Researcher: The target is bacterial osmotically inducible protein C.

Target sequence: MRRKVLTAKNAGGLATVVDCGEFGTMTLDEPGAHGGSDLGPSPLQAVLGALCGCEAVTFGRTAREMGFSYEGIEFSAAFSIDIRGRSGMRGVVPHFQSVKVEACVRTRESEARLREVVEETEARCPVFNLIKDANVRTDIVWIRDSSV

Starting minibinder: GDLLTEEQKQEVIEMLKDIMKRRVGGDYEVIIEEEPGYYKITIIRISNPSEIYLATLVYENNTKPILLDLKPQ

Backbone model:
Amino acid sequence: MRRKVLTAKNAGGLATVVDCGEFGTMTLDEPGAHGGSDLGPSPLQAVLGALCGCEAVTFGRTAREMGFSYEGIEFSAAFSIDIRGRSGMRGVVPHFQSVKVEACVRTRESEARLREVVEETEARCPVFNLIKDANVRTDIVWIRDSSV
Amino acid sequence: GDLLTEEQKQEVIEMLKDIMKRRVGGDYEVIIEEEPGYYKITIIRISNPSEIYLATLVYENNTKPILLDLKPQ
């Protein structure tokens, strides 16, 4: 069992400063056009960023276990929400309606080897499995790029 | 794995065409064939039909993981 903690402070506006201890702070906010102060990404963008980061950490550990060599992963991702749910309409799911992820792996390893690492990565990744277990429509494209 | 509806197949086709256009360039035909337990996807460059890319897709639990290889056949 591993335990990590954080604290966070909101002073009455939409911005929240999250204190991650020795790793510094994150500021979450909203755009000025939506009543925020433009001080950081929205909370939902941060969740999507955490998905990319969790995939990268999980892939890296899995690849090392399997002896899979790669040079890096480039992510792009998008989500959709129905803002009526976030505005309080009952019967409308307030979390992600859909998530799309593109993960481009630069590697000279074979497609078959990449498939093995990807399958294990998806089985192990905590944030991916949270989103999947919430029954979010999820499209994830893993791309093998063997160019130099 | 689960079966894709025709609407879902069309969504996959358009997504892969967009990815290929952004990462490789050009316009593509995308052919999805059902195999035991997965879908085989063949991506063919319209301007050069000998330029062919492969992807695979498994649909389970509202999730569509795809593996696309950018090395042409």

Modeller: All structures and outcomes here come from computed predictions, not measurements.

Researcher: The binder's loop residue Lys71 only grazes the target's Arg144 and Ser146. Would Lys71→Glu likely compromise the binder's hold?

Modeller: Unlikely; the hold is predicted to tighten. Glu71 forms a salt bridge with Arg144 and a hydrogen bond to Ser146. Removing a positive charge beside the arginine may be what helps. This design becomes the baseline.

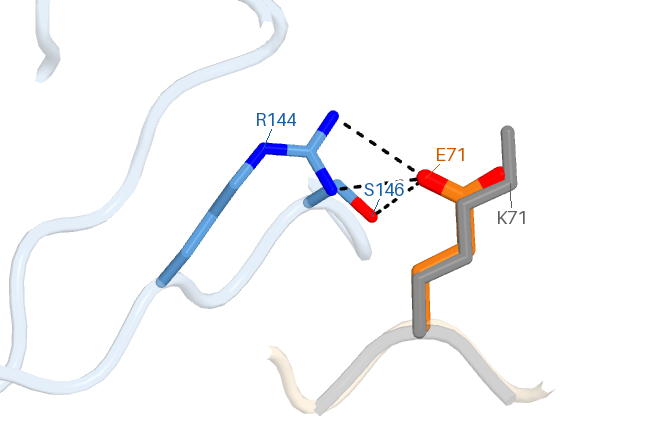
Lys71→Glu, with the old side chain gray, the new one orange and the target's Arg144 and Ser146 blue. Dashes in these pictures mark polar contacts in a single prediction; the description keeps to bonds found in a majority of the models.

Researcher: Gln8, in the binder's first helix, has no lasting target contact. What does Gln8→Glu do to the interaction?

Modeller: It loosens the predicted interaction. Glu8 makes no steady contact either, but binder Thr63 leaves target Phe128, and binder Lys64 loses its backbone hydrogen bond with target Ile140. The contacts don't explain this distant effect.

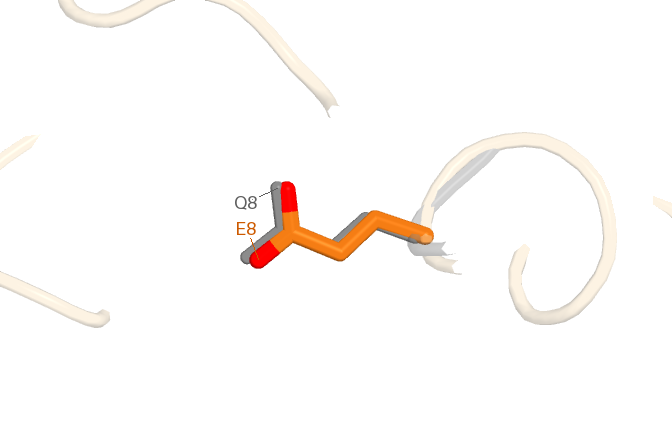
Gln8→Glu, with no target residue near enough to draw.

Researcher: Ile66, on the binder's fourth strand, rests against target Val141 and makes backbone hydrogen bonds with Ile140 and Trp142. Does Ile66→Phe make the association less stable?

Modeller: Yes, it is modelled as less stable. Phe66 keeps the Val141 and Trp142 contacts but loses the Ile140 bond, and binder Asn62 lets go of target Asn135, Arg137 and Thr138. The bulky ring may disturb the strand pairing that β-branched isoleucine supports.

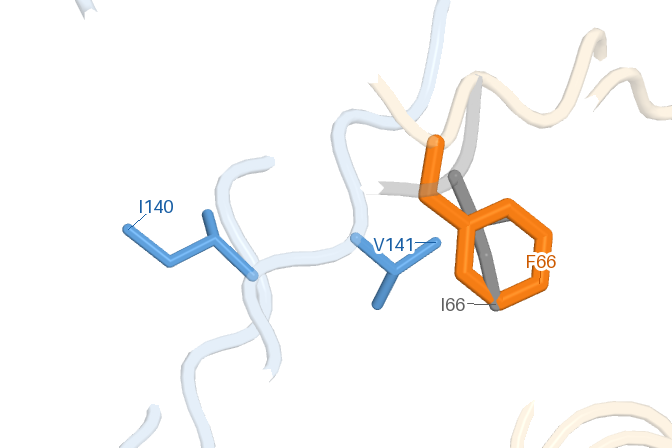
Ile66→Phe beside the target's Ile140 and Val141.

Researcher: On the same binder strand, Asp69 touches target Glu111 and forms a salt bridge with Arg144. Suppose Asp69→Leu were present. Would this be a poorer binder?

Modeller: Yes, a far poorer one, by prediction. Leucine still touches those residues but cannot form the salt bridge, and binder Arg23 loses its own with target Glu74. A hydrophobic side chain probably suits these charged surroundings badly.

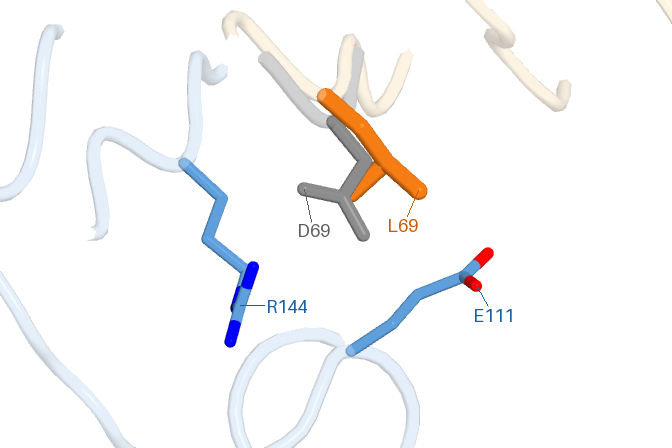
Asp69→Leu with the target's Glu111 and Arg144.

Researcher: Its neighbour Leu68 lies against target Ile143 and pairs its backbone with Trp142 and Arg144. Is Leu68→Phe a swap I'd regret ordering?

Modeller: Probably; predicted binding gets worse. Phe68 retains those contacts, and binder Ile19 now reaches Ile143 too. The contacts give no clear cause, though the ring may fit less comfortably than leucine.

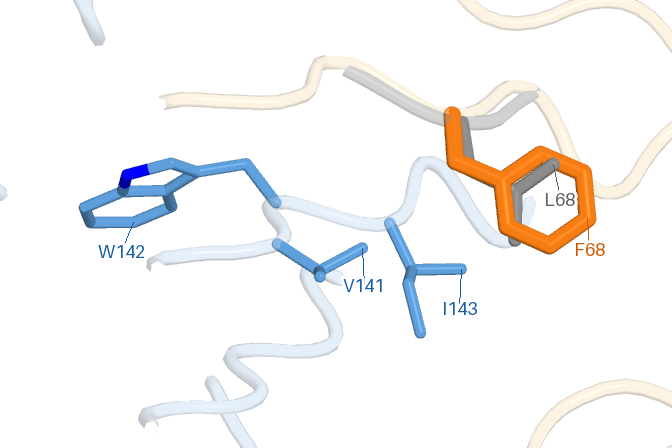
Leu68→Phe alongside the target's Val141, Trp142 and Ile143.

Researcher: Arg22, in the binder's helix, forms a salt bridge with target Glu102. After Arg22→Gly, does binding go down?

Modeller: Yes, it is expected to go down. Gly22 has no steady target contact, and binder Lys64 loses its backbone bond with target Ile140. The missing charge pair is a likely cause, and glycine may also destabilize the helix.

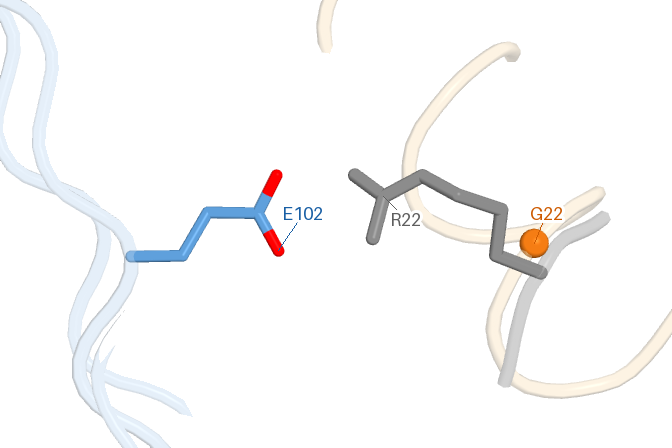
Arg22→Gly near the target's Glu102.

Researcher: Met15, in the same helix, leans on target Val141. Would Met15→Phe likely compromise the hold?

Modeller: Yes, the predicted hold weakens. Phe15 touches target Lys100 and Asp139 as well as Val141, but binder Glu11 comes close to the like-charged Asp139, and binder Asn62 loses target Asn135, Arg137 and Thr138. Accommodating a wholly nonpolar ring here may shift the binder unfavorably.

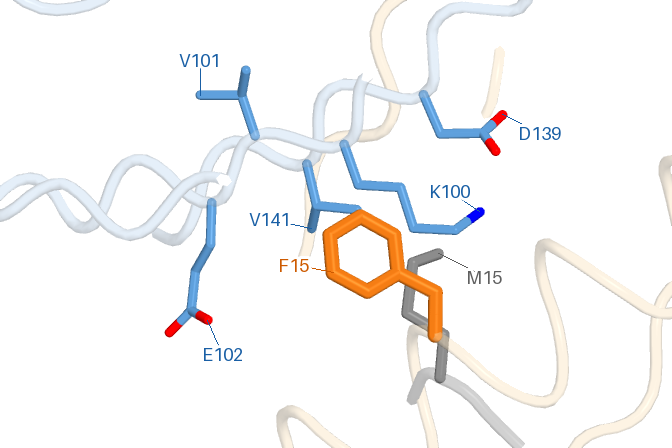
Met15→Phe among the target's Lys100, Glu102, Asp139 and Val141.

Researcher: The binder's helical Arg23 forms salt bridges with target Glu74 and Glu102 and lies against Cys104 and Ile143. What does Arg23→Gln do to the interaction?

Modeller: It greatly loosens the predicted interaction. This design cannot be placed reliably on the target, so its contacts are unknown. Shorter, neutral glutamine presumably cannot replace arginine's reach and charge between the glutamates.

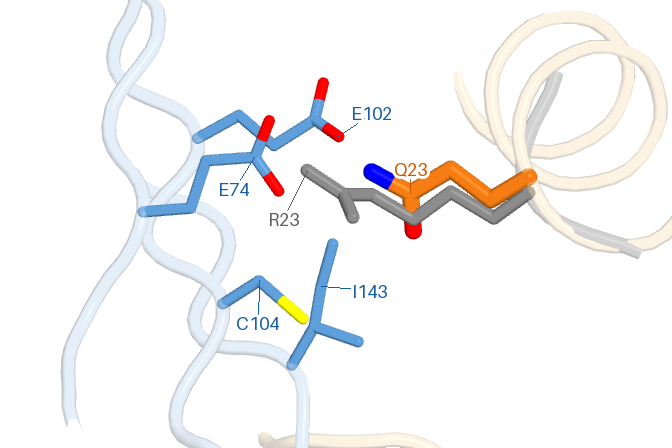
Arg23→Gln laid onto the earlier design's pose, with the target's Glu74, Glu102, Cys104 and Ile143.

Researcher: Pro65, in the binder's fourth strand, just brushes target Glu122 and Ile140. Does Pro65→Thr make the association less stable?

Modeller: No, it is computed to become far more stable. Thr65 sits against Glu122 and hydrogen-bonds to it. Nearby, binder Asn61 meets target Lys132, binder Asn62 adds a hydrogen bond to target Asn135, and binder Lys64 settles against target Asp139. Threonine probably helps through its hydroxyl and by suiting a strand better than proline. The swap joins Glu71 in the baseline.

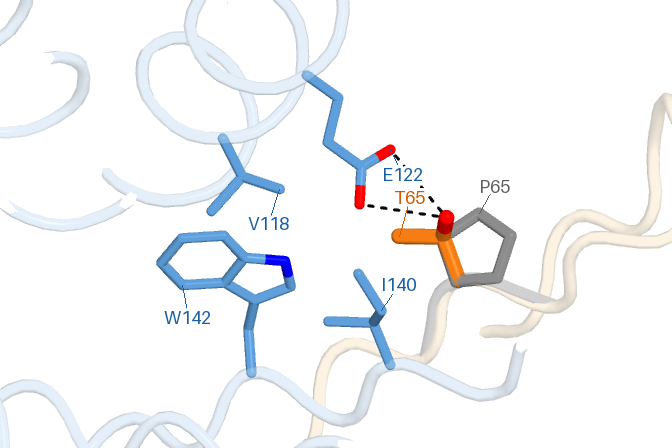
Pro65→Thr with the target's Val118, Glu122, Ile140 and Trp142.

Researcher: Next door, binder Lys64 pairs its backbone with target Thr138 and Ile140 and forms a salt bridge with Asp139. With Lys64→Thr, would this be a poorer binder?

Modeller: No, it is predicted to be about as good. Thr64 keeps the backbone pairing and hydrogen-bonds to Asp139. Binder Glu11 gains a salt bridge with target Arg137, while binder Asn62 loses its added bond to target Asn135. These changes may offset each other. The baseline keeps lysine.

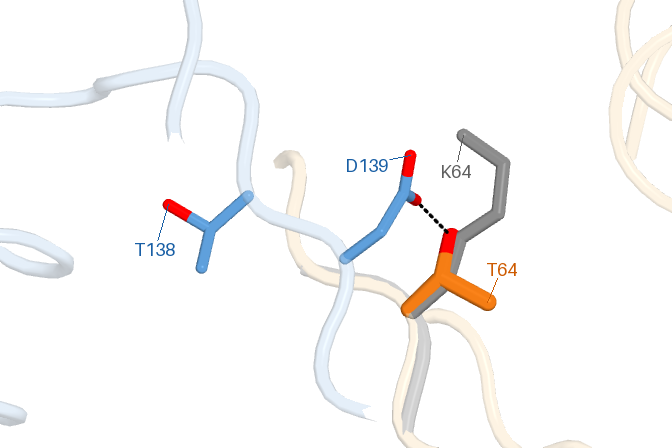
Lys64→Thr beside the target's Thr138 and Asp139.

Researcher: Binder Glu71 has its salt bridge with target Arg144 and hydrogen bond to Ser146. Would I regret ordering Glu71→Gln?

Modeller: Not really; predicted binding is essentially unchanged. Gln71 hydrogen-bonds to the same residues, which suggests that a negative charge is dispensable here. Glutamate stays in the baseline.

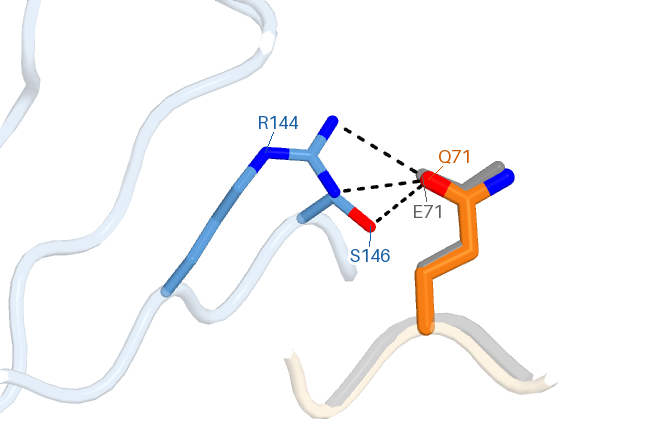
Glu71→Gln with the target's Arg144 and Ser146.

Researcher: Binder Leu68 still rests on target Ile143, its backbone bonded to Trp142 and Arg144. After Leu68→Trp, does binding go down?

Modeller: Yes, predicted binding drops sharply. Trp68 keeps those contacts and binder Met15 gains target Asp139, but binder Asp69 comes away from target Glu111. Taken with phenylalanine, this suggests that the larger the ring, the poorer the fit.

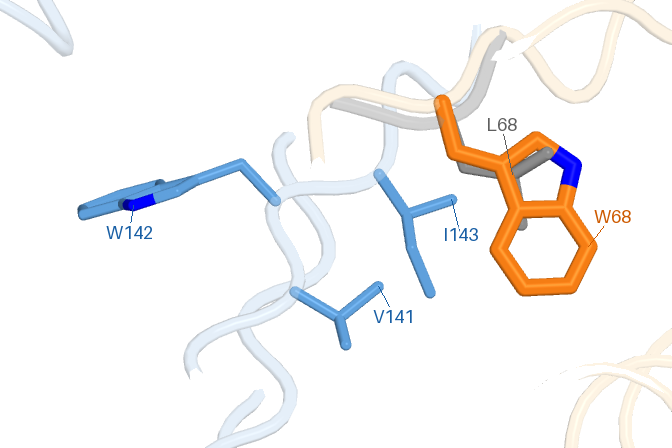
Leu68→Trp alongside the target's Val141, Trp142 and Ile143.

Researcher: Back in the binder's helix, Met15 touches target Val141. Would Met15→Tyr likely compromise the hold?

Modeller: Unlikely; the modelled hold stays about the same. Tyr15 contacts target Lys100, Glu102 and Val141, and hydrogen-bonds to Glu102. Its hydroxyl, which phenylalanine lacks, may repay the cost of fitting a ring. The baseline retains methionine.

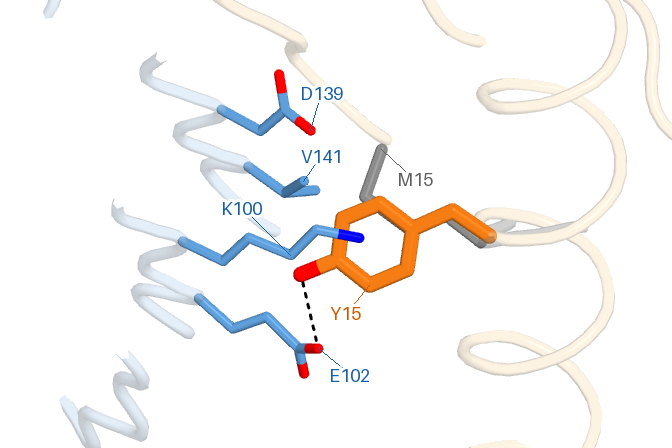
Met15→Tyr among the target's Lys100, Glu102, Asp139 and Val141.

Researcher: Leu67, on the binder's fourth strand, sits against Glu111, Leu114 and Arg115 in a target helix. What does Leu67→Thr do to the interaction?

Modeller: Nothing notable; the interaction is predicted to hold. Thr67 touches the same residues, and binder Asn62 picks up target Val136. This partly polar patch apparently doesn't require a large hydrophobic side chain. The swap isn't carried forward.

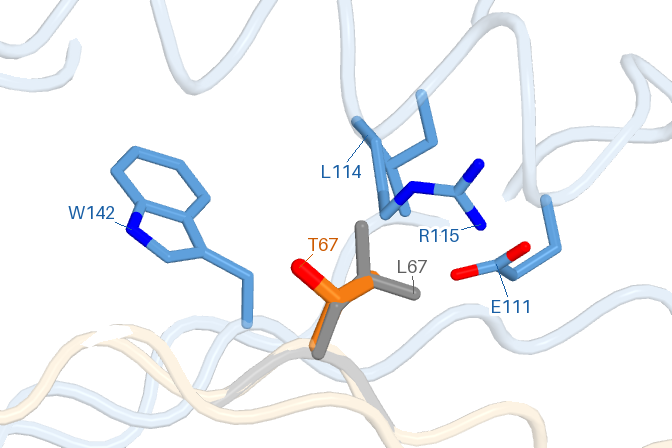
Leu67→Thr with the target's Glu111, Leu114, Arg115 and Trp142.

Researcher: Binder Glu71 still engages target Arg144 and Ser146. Does Glu71→Tyr make the association less stable?

Modeller: No, computed stability is about the same, although Tyr71 only skims those residues. Since glutamate, glutamine and tyrosine fare alike, the earlier gain probably owes more to removing lysine than to making a salt bridge. The baseline is unchanged.

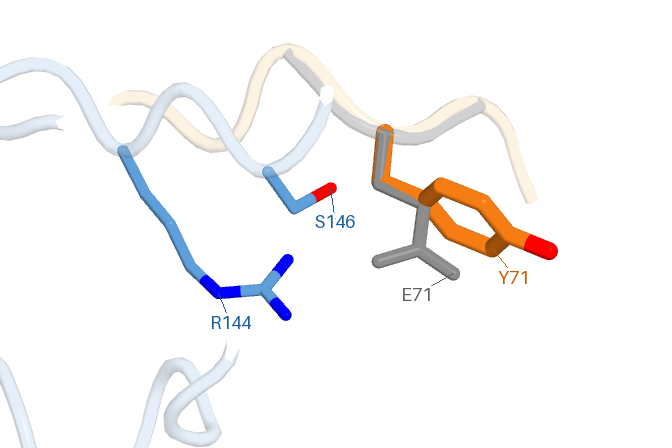
Glu71→Tyr near the target's Arg144 and Ser146.

Researcher: Ile19, in the binder's helix, nestles against target Glu102 and Val141. Suppose Ile19→Phe were present. Would this be a poorer binder?

Modeller: Yes, it is predicted to be poorer. Phe19 keeps Glu102 but trades Val141 for target Ile143. Binder Arg23 loses its Glu102 salt bridge and its Ile143 contact, and binder Asn62 loses a hydrogen bond to target Asn135. The ring seems to crowd the arginine out.

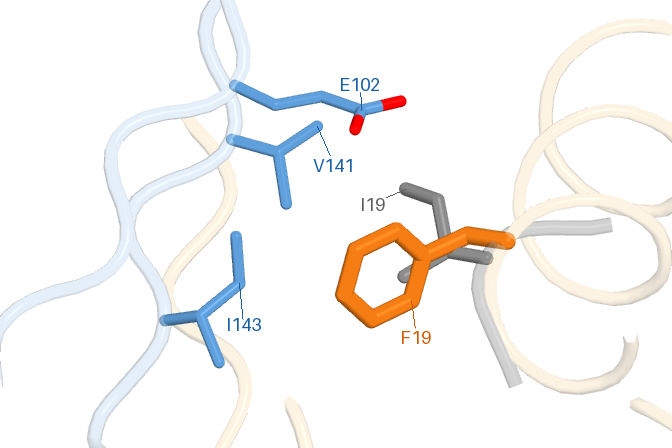
Ile19→Phe with the target's Glu102, Val141 and Ile143.

Researcher: Which design comes out best overall?

Modeller: The one carrying Lys71→Glu and Pro65→Thr. It is predicted to bind far better than the start, and its interface is modelled with confidence.

Final sequence: GDLLTEEQKQEVIEMLKDIMKRRVGGDYEVIIEEEPGYYKITIIRISNPSEIYLATLVYENNTKTILLDLEPQ

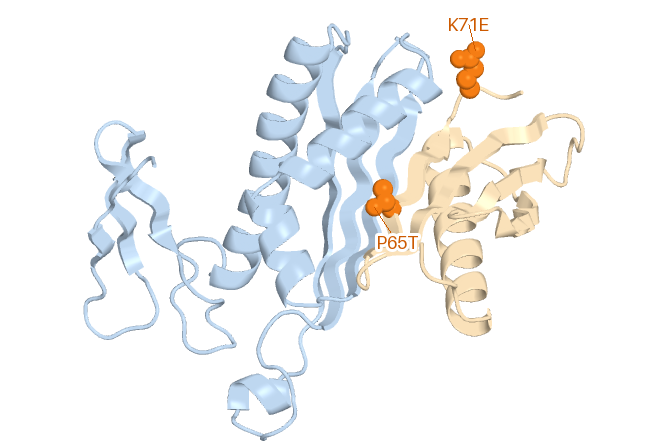
The final complex, with the target pale blue, the binder pale orange and the changed side chains, Thr65 and Glu71, as orange spheres.

Researcher: What does this target want from a binder?

Modeller: The predictions favor a binder segment, from Asn62 to Leu70, whose backbone pairs with the target strand from Thr138 to Arg144. Along it, they favor threonine over proline at 65, facing target Glu122; aliphatic Ile66 and Leu68 against target Val141 and Ile143; and acidic Asp69 beside target Arg144. Binder positions 64 and 67 each tolerate threonine, and 71 does well with the acidic or neutral residues tried.

On the binder's helix, they favor Arg22 and Arg23 for the acidic patch at target Glu102 and Glu74, with Ile19 and either methionine or tyrosine at 15 covering target Val141.

They argue against aromatic rings at binder positions 19, 66 and 68, phenylalanine at 15, lysine at 71, and removing the charges at 22, 23 or 69. Glutamate at 8 is also disfavored, so even a position without steady target contact can affect predicted binding.